# Reshaping a nanobody against a bacterial nucleotidyl transferase domain

The surface this nanobody covers combines a helix rich in aromatic and acidic side chains with neighboring strands and loops. It belongs to a bacterial polymerase nucleotidyl transferase domain-containing protein.

Target sequence: MALSKDEVIRIANAFLETIRDKQNVRQAYLFGSFAKGTAKPYGDVDLAIVLASSDSSEESPFDESFRIFHEAQEYNSLLEVVCFRQEEFDQDGGAIVKKIKQEGIRLI

Starting nanobody: EVQLVESGGGLVQAGGSLRLSCVASGITISGPLMAWYRQPPGNERDWVATIGRRLTRYADSVKGRFTVSRDNAKNTLYLQMNSLEPEDTATYYCWDNLNRIWGQGTLVTVSS

This is the structural model for those sequences.
């Protein structure tokens, strides 16, 4: 059964609500094939999450991303999450950040 | 351009071992989340293992038998597969979370 863009947005927003209070989410974007309207019916839901710069001691951005990625997959296996810290996202850096800013659908 | 190339697949008897490699080019894999997935013949792609900076996680079906690791100097991700079972027969893919890139896959066939 194929997912519409509206259903994909609802799935992403529902997941974001489960983590928003405990993860200091600043921005979130749907990107990739669903954002561009080229998605296959059962393609992955690409979700970018921009997190506040955390003073949380000892947890690296990579460990945070690892945890959120798996929380998302347990919530809905179609979710493919990538995380950024705010300063990483603000930099005019890698191609993926440019693509998200240019083509993404902002959810938060 | 970013590429991931898997190798090390082949035919192996049940109970045997294989070590898969995934060589990355165009990116450095020393911290970002990487994963192994597998696609059994005629089935969907299933998650196998994830490696982050210092954390790893495994699917229940492979826990204790498979080990994911990376060698940052060689820019290579590994999957050590021990005690192989016919159910492990699949094409194995490595995956780079940040760039959303899949490798081309390497076939593993486990005979009884």

Every structure and binding effect described here is computed, and none is measured. Residues are numbered sequentially along each chain, without an antibody numbering scheme.

The target's helix presents F62, D63, S65, F66, F69, H70, Q73 and E74. Strands supply D46 and E80 through F84, other helices add E88 and I96, and loops contribute F31, Y42 and S60.

Mutations always belong to the binder. Each candidate is built from and compared with the template, the best design so far. The starting nanobody has no reliable modelled position on the target, so its contacts are unknown.

## Candidate 1: T50N, R53K, R100F

T50N and R53K alter the binder's CDR2 loop, while R100F trades a charge for an aromatic ring in CDR3. The candidate ranks lower than the starting nanobody. It has no reliable placement either, so contacts cannot explain the difference.

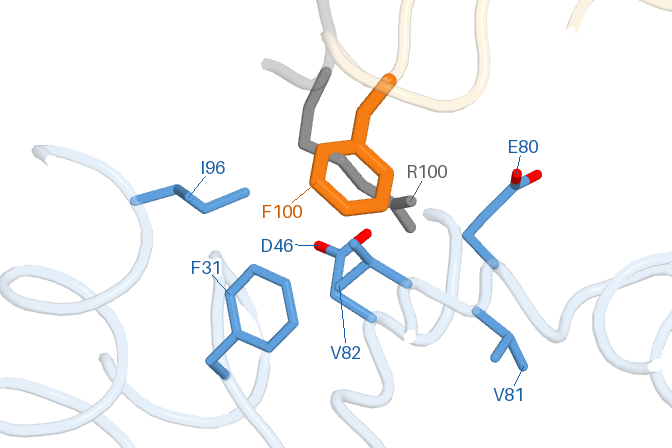
R100F near target F31, D46, E80 and I96, with the old side chain gray, the new one orange and target residues blue. These views use one predicted model apiece and draw its polar contacts as dashes; the description keeps to bonds found in a majority of the models.

## Candidate 2: G52Y, T56S

In CDR2, G52Y puts a large ring on a glycine site and T56S removes a methyl group. This is a poorer predicted binder, with its position still uncertain.

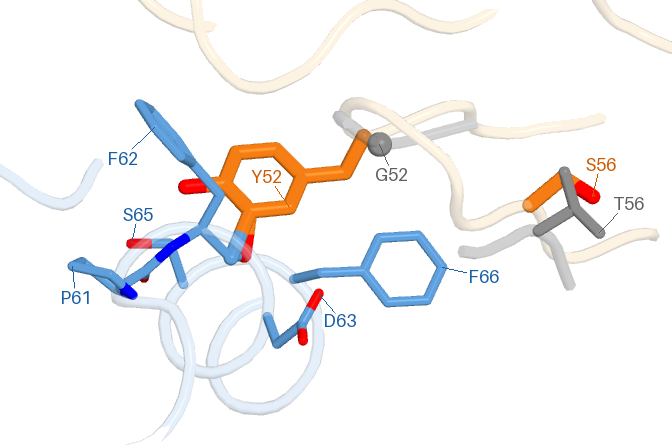
G52Y and T56S beside target F62, D63 and F66.

## Candidate 3: P32E, L33A, R100N

P32E and L33A strip hydrophobic bulk from CDR1, and R100N removes a CDR3 charge. The result is a predicted loss, again without trustworthy contacts to interpret.

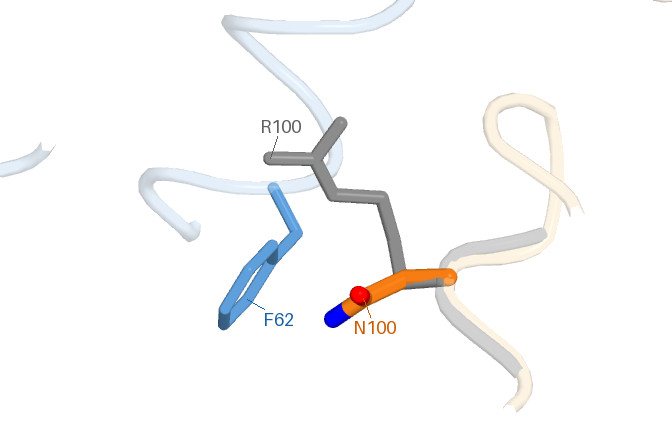
R100N and target F62, with the old binder laid onto the new pose.

## Candidate 4: G31D, L55G

G31D adds an acid to CDR1, and L55G removes a CDR2 side chain. The candidate scores below the starting design and remains unplaced.

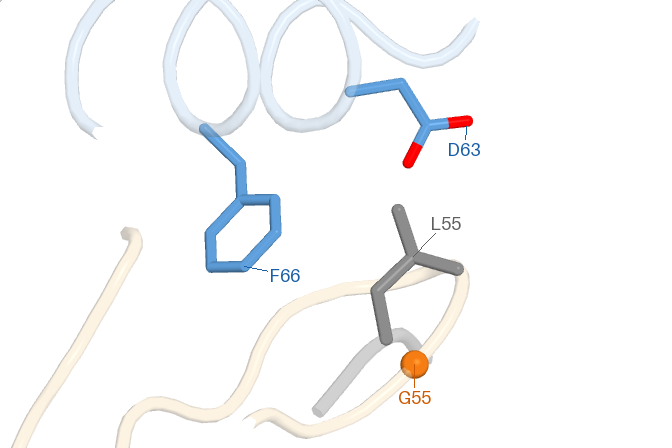
L55G beside target D63 and F66.

## Candidate 5: G31E, L98H

G31E adds a longer acid to CDR1, while L98H brings a polar ring into CDR3. This is a better predicted binder and becomes the template.

A defined interface now appears. Binder H98 rests against target F84 and hydrogen-bonds to E88, while binder E31 only grazes target F62. Histidine plausibly suits a spot where a ring and an acid sit together, though neither mutation is tested alone.

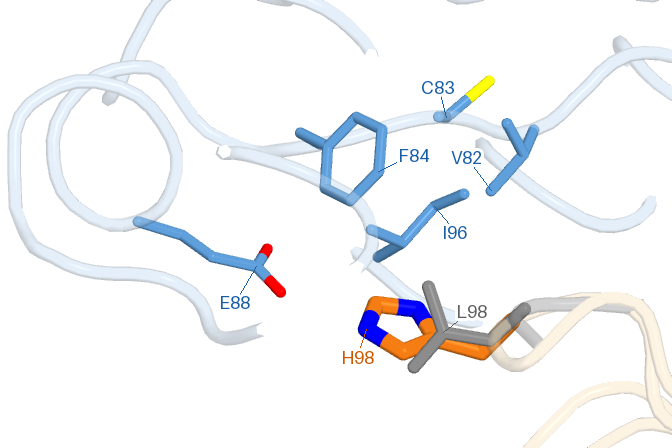
L98H among target V82, F84, E88 and I96.

## Candidate 6: G52F, R54N

G52F enlarges a CDR2 glycine that brushes target F66, and R54N replaces an arginine salt-bridged to target D63. The candidate ranks lower, and its placement becomes unreliable. Crowding or the lost charge pair could be responsible.

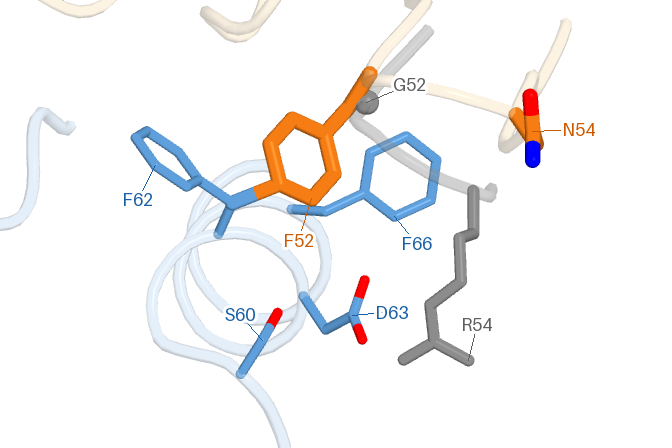
G52F and R54N near target F62, D63 and F66.

## Candidate 7: L33F, L55F

Both leucines lie against target F66, with binder L33 also reaching target F69. Making both phenylalanine gives a predicted loss and no settled binding position. The rings may be too bulky for this already aromatic surface.

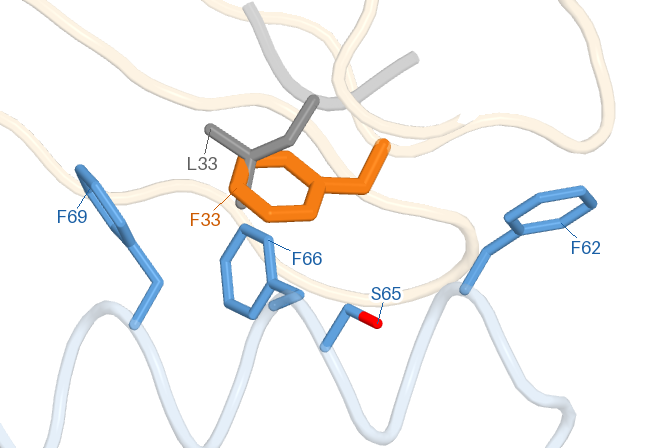
L33F beside target F62, F66 and F69.

## Candidate 8: E31D, N97G, H98L

E31D shortens the acid grazing target F62. In CDR3, N97G removes a side chain that meets target F69 and hydrogen-bonds to the V81 backbone, while H98L replaces the partner of target F84 and E88.

This candidate is expected to be a weaker binder and cannot be placed reliably. Giving up two hydrogen-bonding side chains is a likely cause.

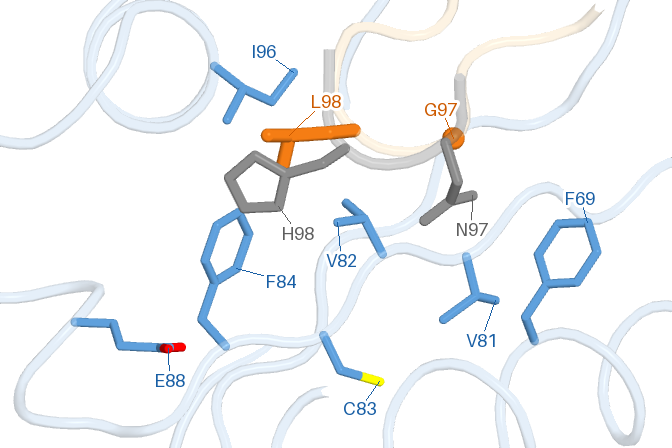
H98L and N97G near target F69, V81, F84 and E88.

## Candidate 9: T50F, G52M, T56M

All three mutations enlarge CDR2 residues. Binder T50 sits against target F66 and H70 and hydrogen-bonds to the latter, while binder G52 and T56 skim F66.

The predicted loss is large, and no dependable pose remains. The added bulk probably keeps the loop from approaching the helix.

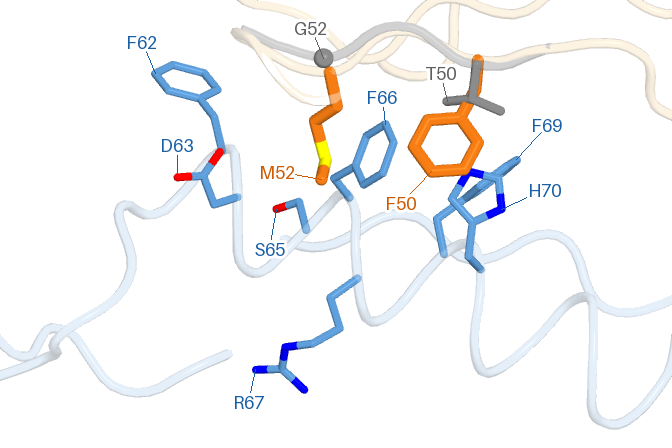
T50F and G52M laid onto the earlier pose, near target F66, F69 and H70.

## Candidate 10: E31D, G52M, R53A

E31D and R53A shorten residues that touch target F62, the first only lightly. G52M adds bulk beside target F66. The candidate scores far below the template, with an uncertain position. Every replacement of binder G52 so far accompanies a loss, suggesting little room there.

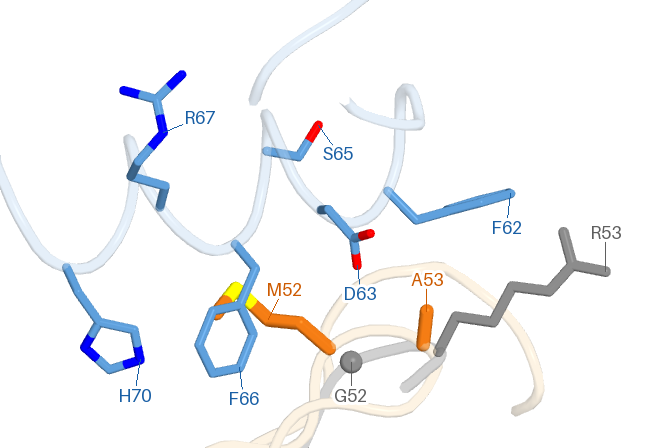
G52M and R53A laid onto the earlier pose, near target F62, D63 and F66.

## Candidate 11: E31W, T56I, R57K

E31W and T56I change residues that brush target F62 and F66, respectively. R57K replaces a CDR2 arginine that lies against target F66 and H70 and forms a salt bridge with E74. The candidate ranks higher and becomes the template.

Binder K57 keeps those interactions, I56 remains marginal and W31 has no consistent partner. Framework W47 loses its contact with target Q73. These contacts do not explain the improvement.

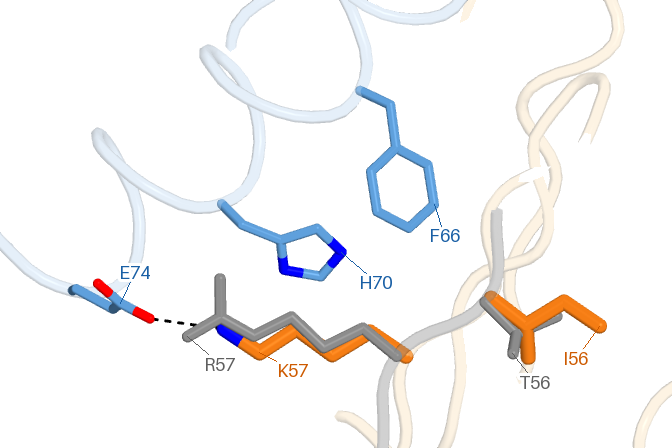
R57K and T56I beside target F66, H70 and E74.

## Candidate 12: P32G, T50L

P32G removes a proline resting on target F62. T50L replaces the threonine that now touches target F66, F69 and H70 and hydrogen-bonds to H70.

This is a far poorer predicted binder, lacking a reliable placement. Leucine cannot supply that hydrogen bond, and glycine may loosen CDR1.

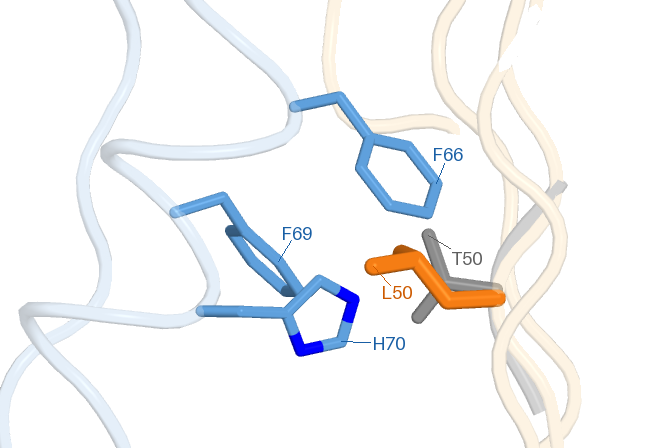
T50L laid onto the earlier pose, beside target F66, F69 and H70.

## Candidate 13: L55H, H98V

L55H changes a residue touching target D63 and F66, while H98V replaces the ring that meets target F84 and E88. The candidate ranks far lower and has no clear position. Like leucine, valine at binder position 98 cannot hydrogen-bond to the acid, which may contribute.

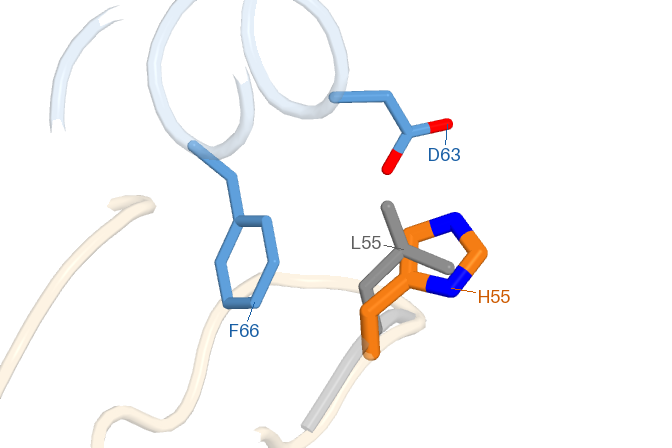
L55H beside target D63 and F66.

## Candidate 14: W31E, P32F, R100W

W31E changes a residue with no regular partner, and P32F replaces one against target F62. R100W replaces an arginine that touches target F31 and I96 and forms a salt bridge with D46. The result is a predicted gain, and all three mutations enter the template.

Binder W100 spreads across target F31, D46, E80, V82 and I96, whereas binder E31 and F32 only skim target F62. The broad indole ring probably repays the lost salt bridge, although its effect is not isolated.

Elsewhere, binder L33, E44 and W47 gain contacts with target F66, Y42 and Q73, respectively. Binder Y37 loses a hydrogen bond to target Q73, and binder L55 and K57 lose contact with target D63 and F66, respectively.

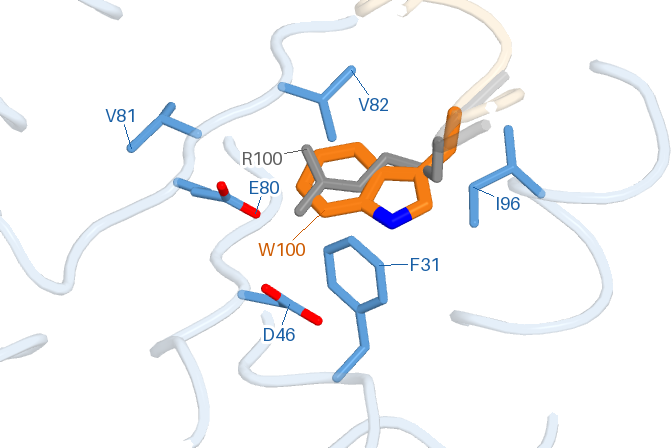
R100W among target F31, D46, E80, V82 and I96.

## Candidate 15: R54K, L55N

R54K changes an arginine that by now has no persistent target contact. L55N makes a residue lying against target F66 polar. This candidate is expected to be a stronger binder and takes over as the template.

Binder K54 has no steady partner either, and N55 still meets target F66. The unchanged contacts leave the gain unexplained.

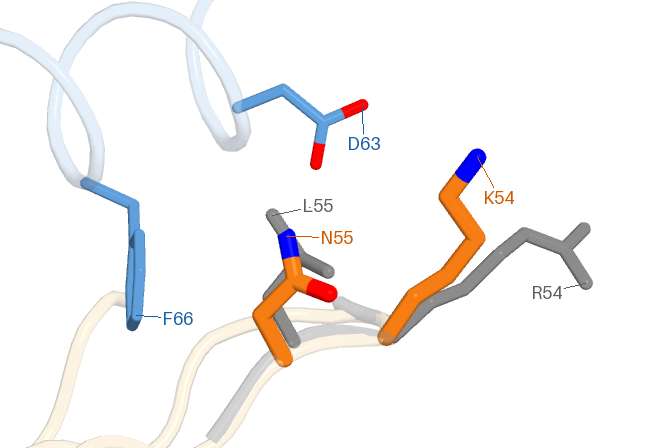
L55N and R54K near target D63 and F66.

## Candidate 16: R53P, N55Q, W100F

R53P replaces an arginine that hydrogen-bonds to target S60, leans on F62 and forms a salt bridge with D63. N55Q lengthens the residue against target F66, and W100F shrinks the ring spanning the patch around target V82. The candidate scores below the template.

Binder P53 touches target F62 and D63 without either polar bond, Q55 keeps target F66, and F100 no longer reaches target E80. These losses apparently outweigh new contacts from binder F32 and H98 to target F62, and from binder K54 to target D63.

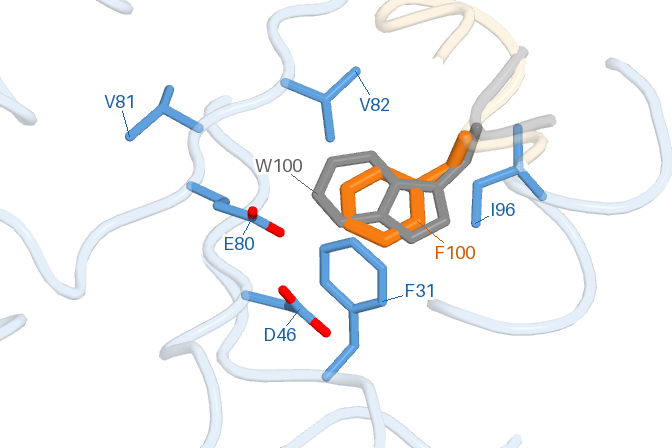
W100F among target F31, D46, E80, V82 and I96.

## Candidate 17: W95H, N97R

In CDR3, W95H shrinks a ring resting on target F69, and N97R replaces the asparagine hydrogen-bonded to the target's V81 backbone. A large predicted loss follows.

Binder R97 keeps that bond, reaches target F69 and adds a salt bridge to E80, but binder H95 has no lasting contact. The extra charge pair seems a poor substitute for tryptophan packing.

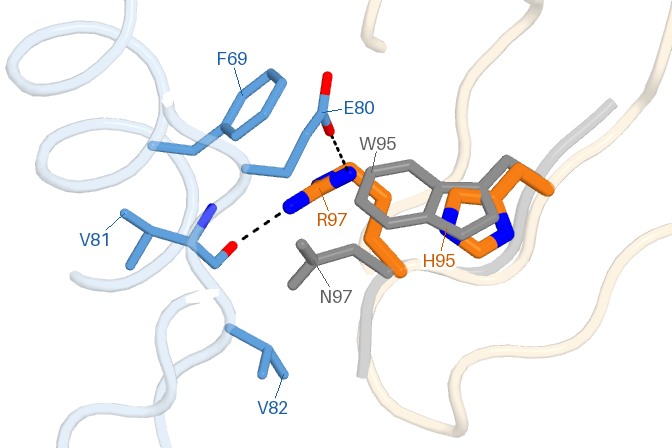
N97R and W95H near target F69, E80 and V81.

## Candidate 18: L33M, N99S

L33M changes the leucine against target S65 and F66, while N99S shortens a CDR3 residue grazing target I96. This is a poorer predicted binder.

Binder M33 keeps both contacts and adds target F69, and S99 still grazes target I96. The contacts offer no clear cause, and touching more residues does not guarantee a gain.

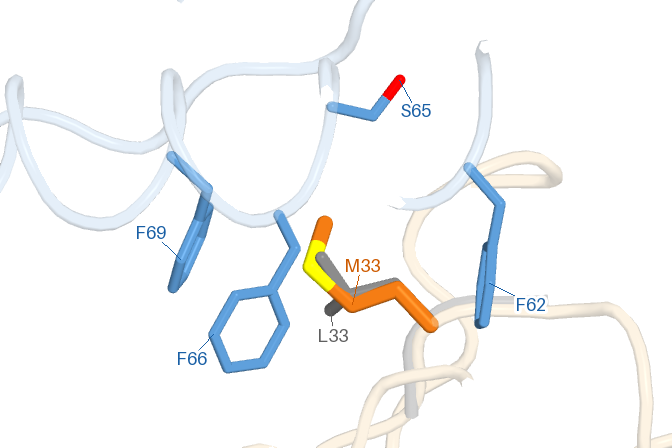
L33M beside target S65, F66 and F69.

## Candidate 19: E31D, W100R

E31D shortens the acid brushing target F62. W100R restores arginine in place of the ring covering target F31, D46, E80, V82 and I96. The candidate ranks far lower.

Binder D31 still brushes target F62. Binder R100 reaches the same five residues as tryptophan, with a salt bridge to D46 and a hydrogen bond to the E80 backbone. Binder K57 regains target F66, but binder W95 loses target F69. The partly hydrophobic patch probably prefers a broad ring, though every candidate carrying D31 also loses.

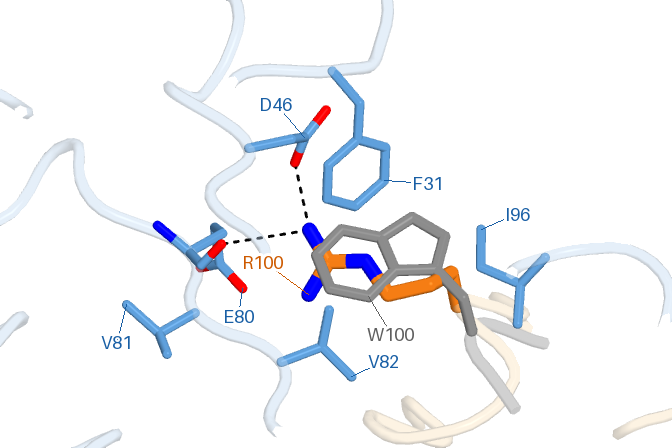
W100R among target F31, D46, E80, V82 and I96.

## The best design and what the target wants

Candidate 15 is the best overall, carrying G31E, P32F, R54K, L55N, T56I, R57K, L98H and R100W. It is a far better predicted binder than the starting nanobody, and its modelled interface is moderately confident.

Final sequence: EVQLVESGGGLVQAGGSLRLSCVASGITISEFLMAWYRQPPGNERDWVATIGRKNIKYADSVKGRFTVSRDNAKNTLYLQMNSLEPEDTATYYCWDNHNWIWGQGTLVTVSS

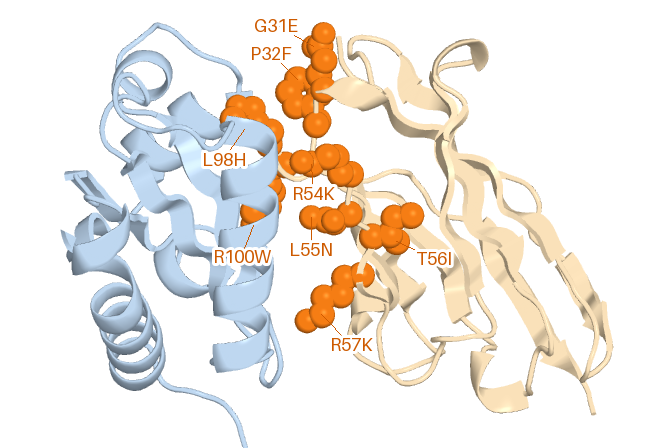
The final complex, with the target pale blue, the binder pale orange and side chains that differ from the start as orange spheres.

In CDR3, the predictions favor rings backed by well-placed hydrogen bonds. Binder W100 covers the patch around target F31, V82 and I96, W95 meets target F69, and H98 pairs with target F84 and E88. Binder N97 bonds to the target's V81 backbone.

Along the helix, they favor compact side chains near target F66: binder L33, G52, N55 and T50, which also hydrogen-bonds to target H70. Positive charges flank these, with binder R53 at target D63 and binder K57 at target E74. In the framework, binder Y37 bonds to target E80, E44 meets target Y42, and W47 lies against target H70 and Q73.

The predictions argue against bulk at binder positions 50 and 52, aliphatic residues at 98, aspartate at 31, and giving up either CDR3 tryptophan, even when a salt bridge is gained. Because every candidate combines mutations, each of these preferences remains an inference.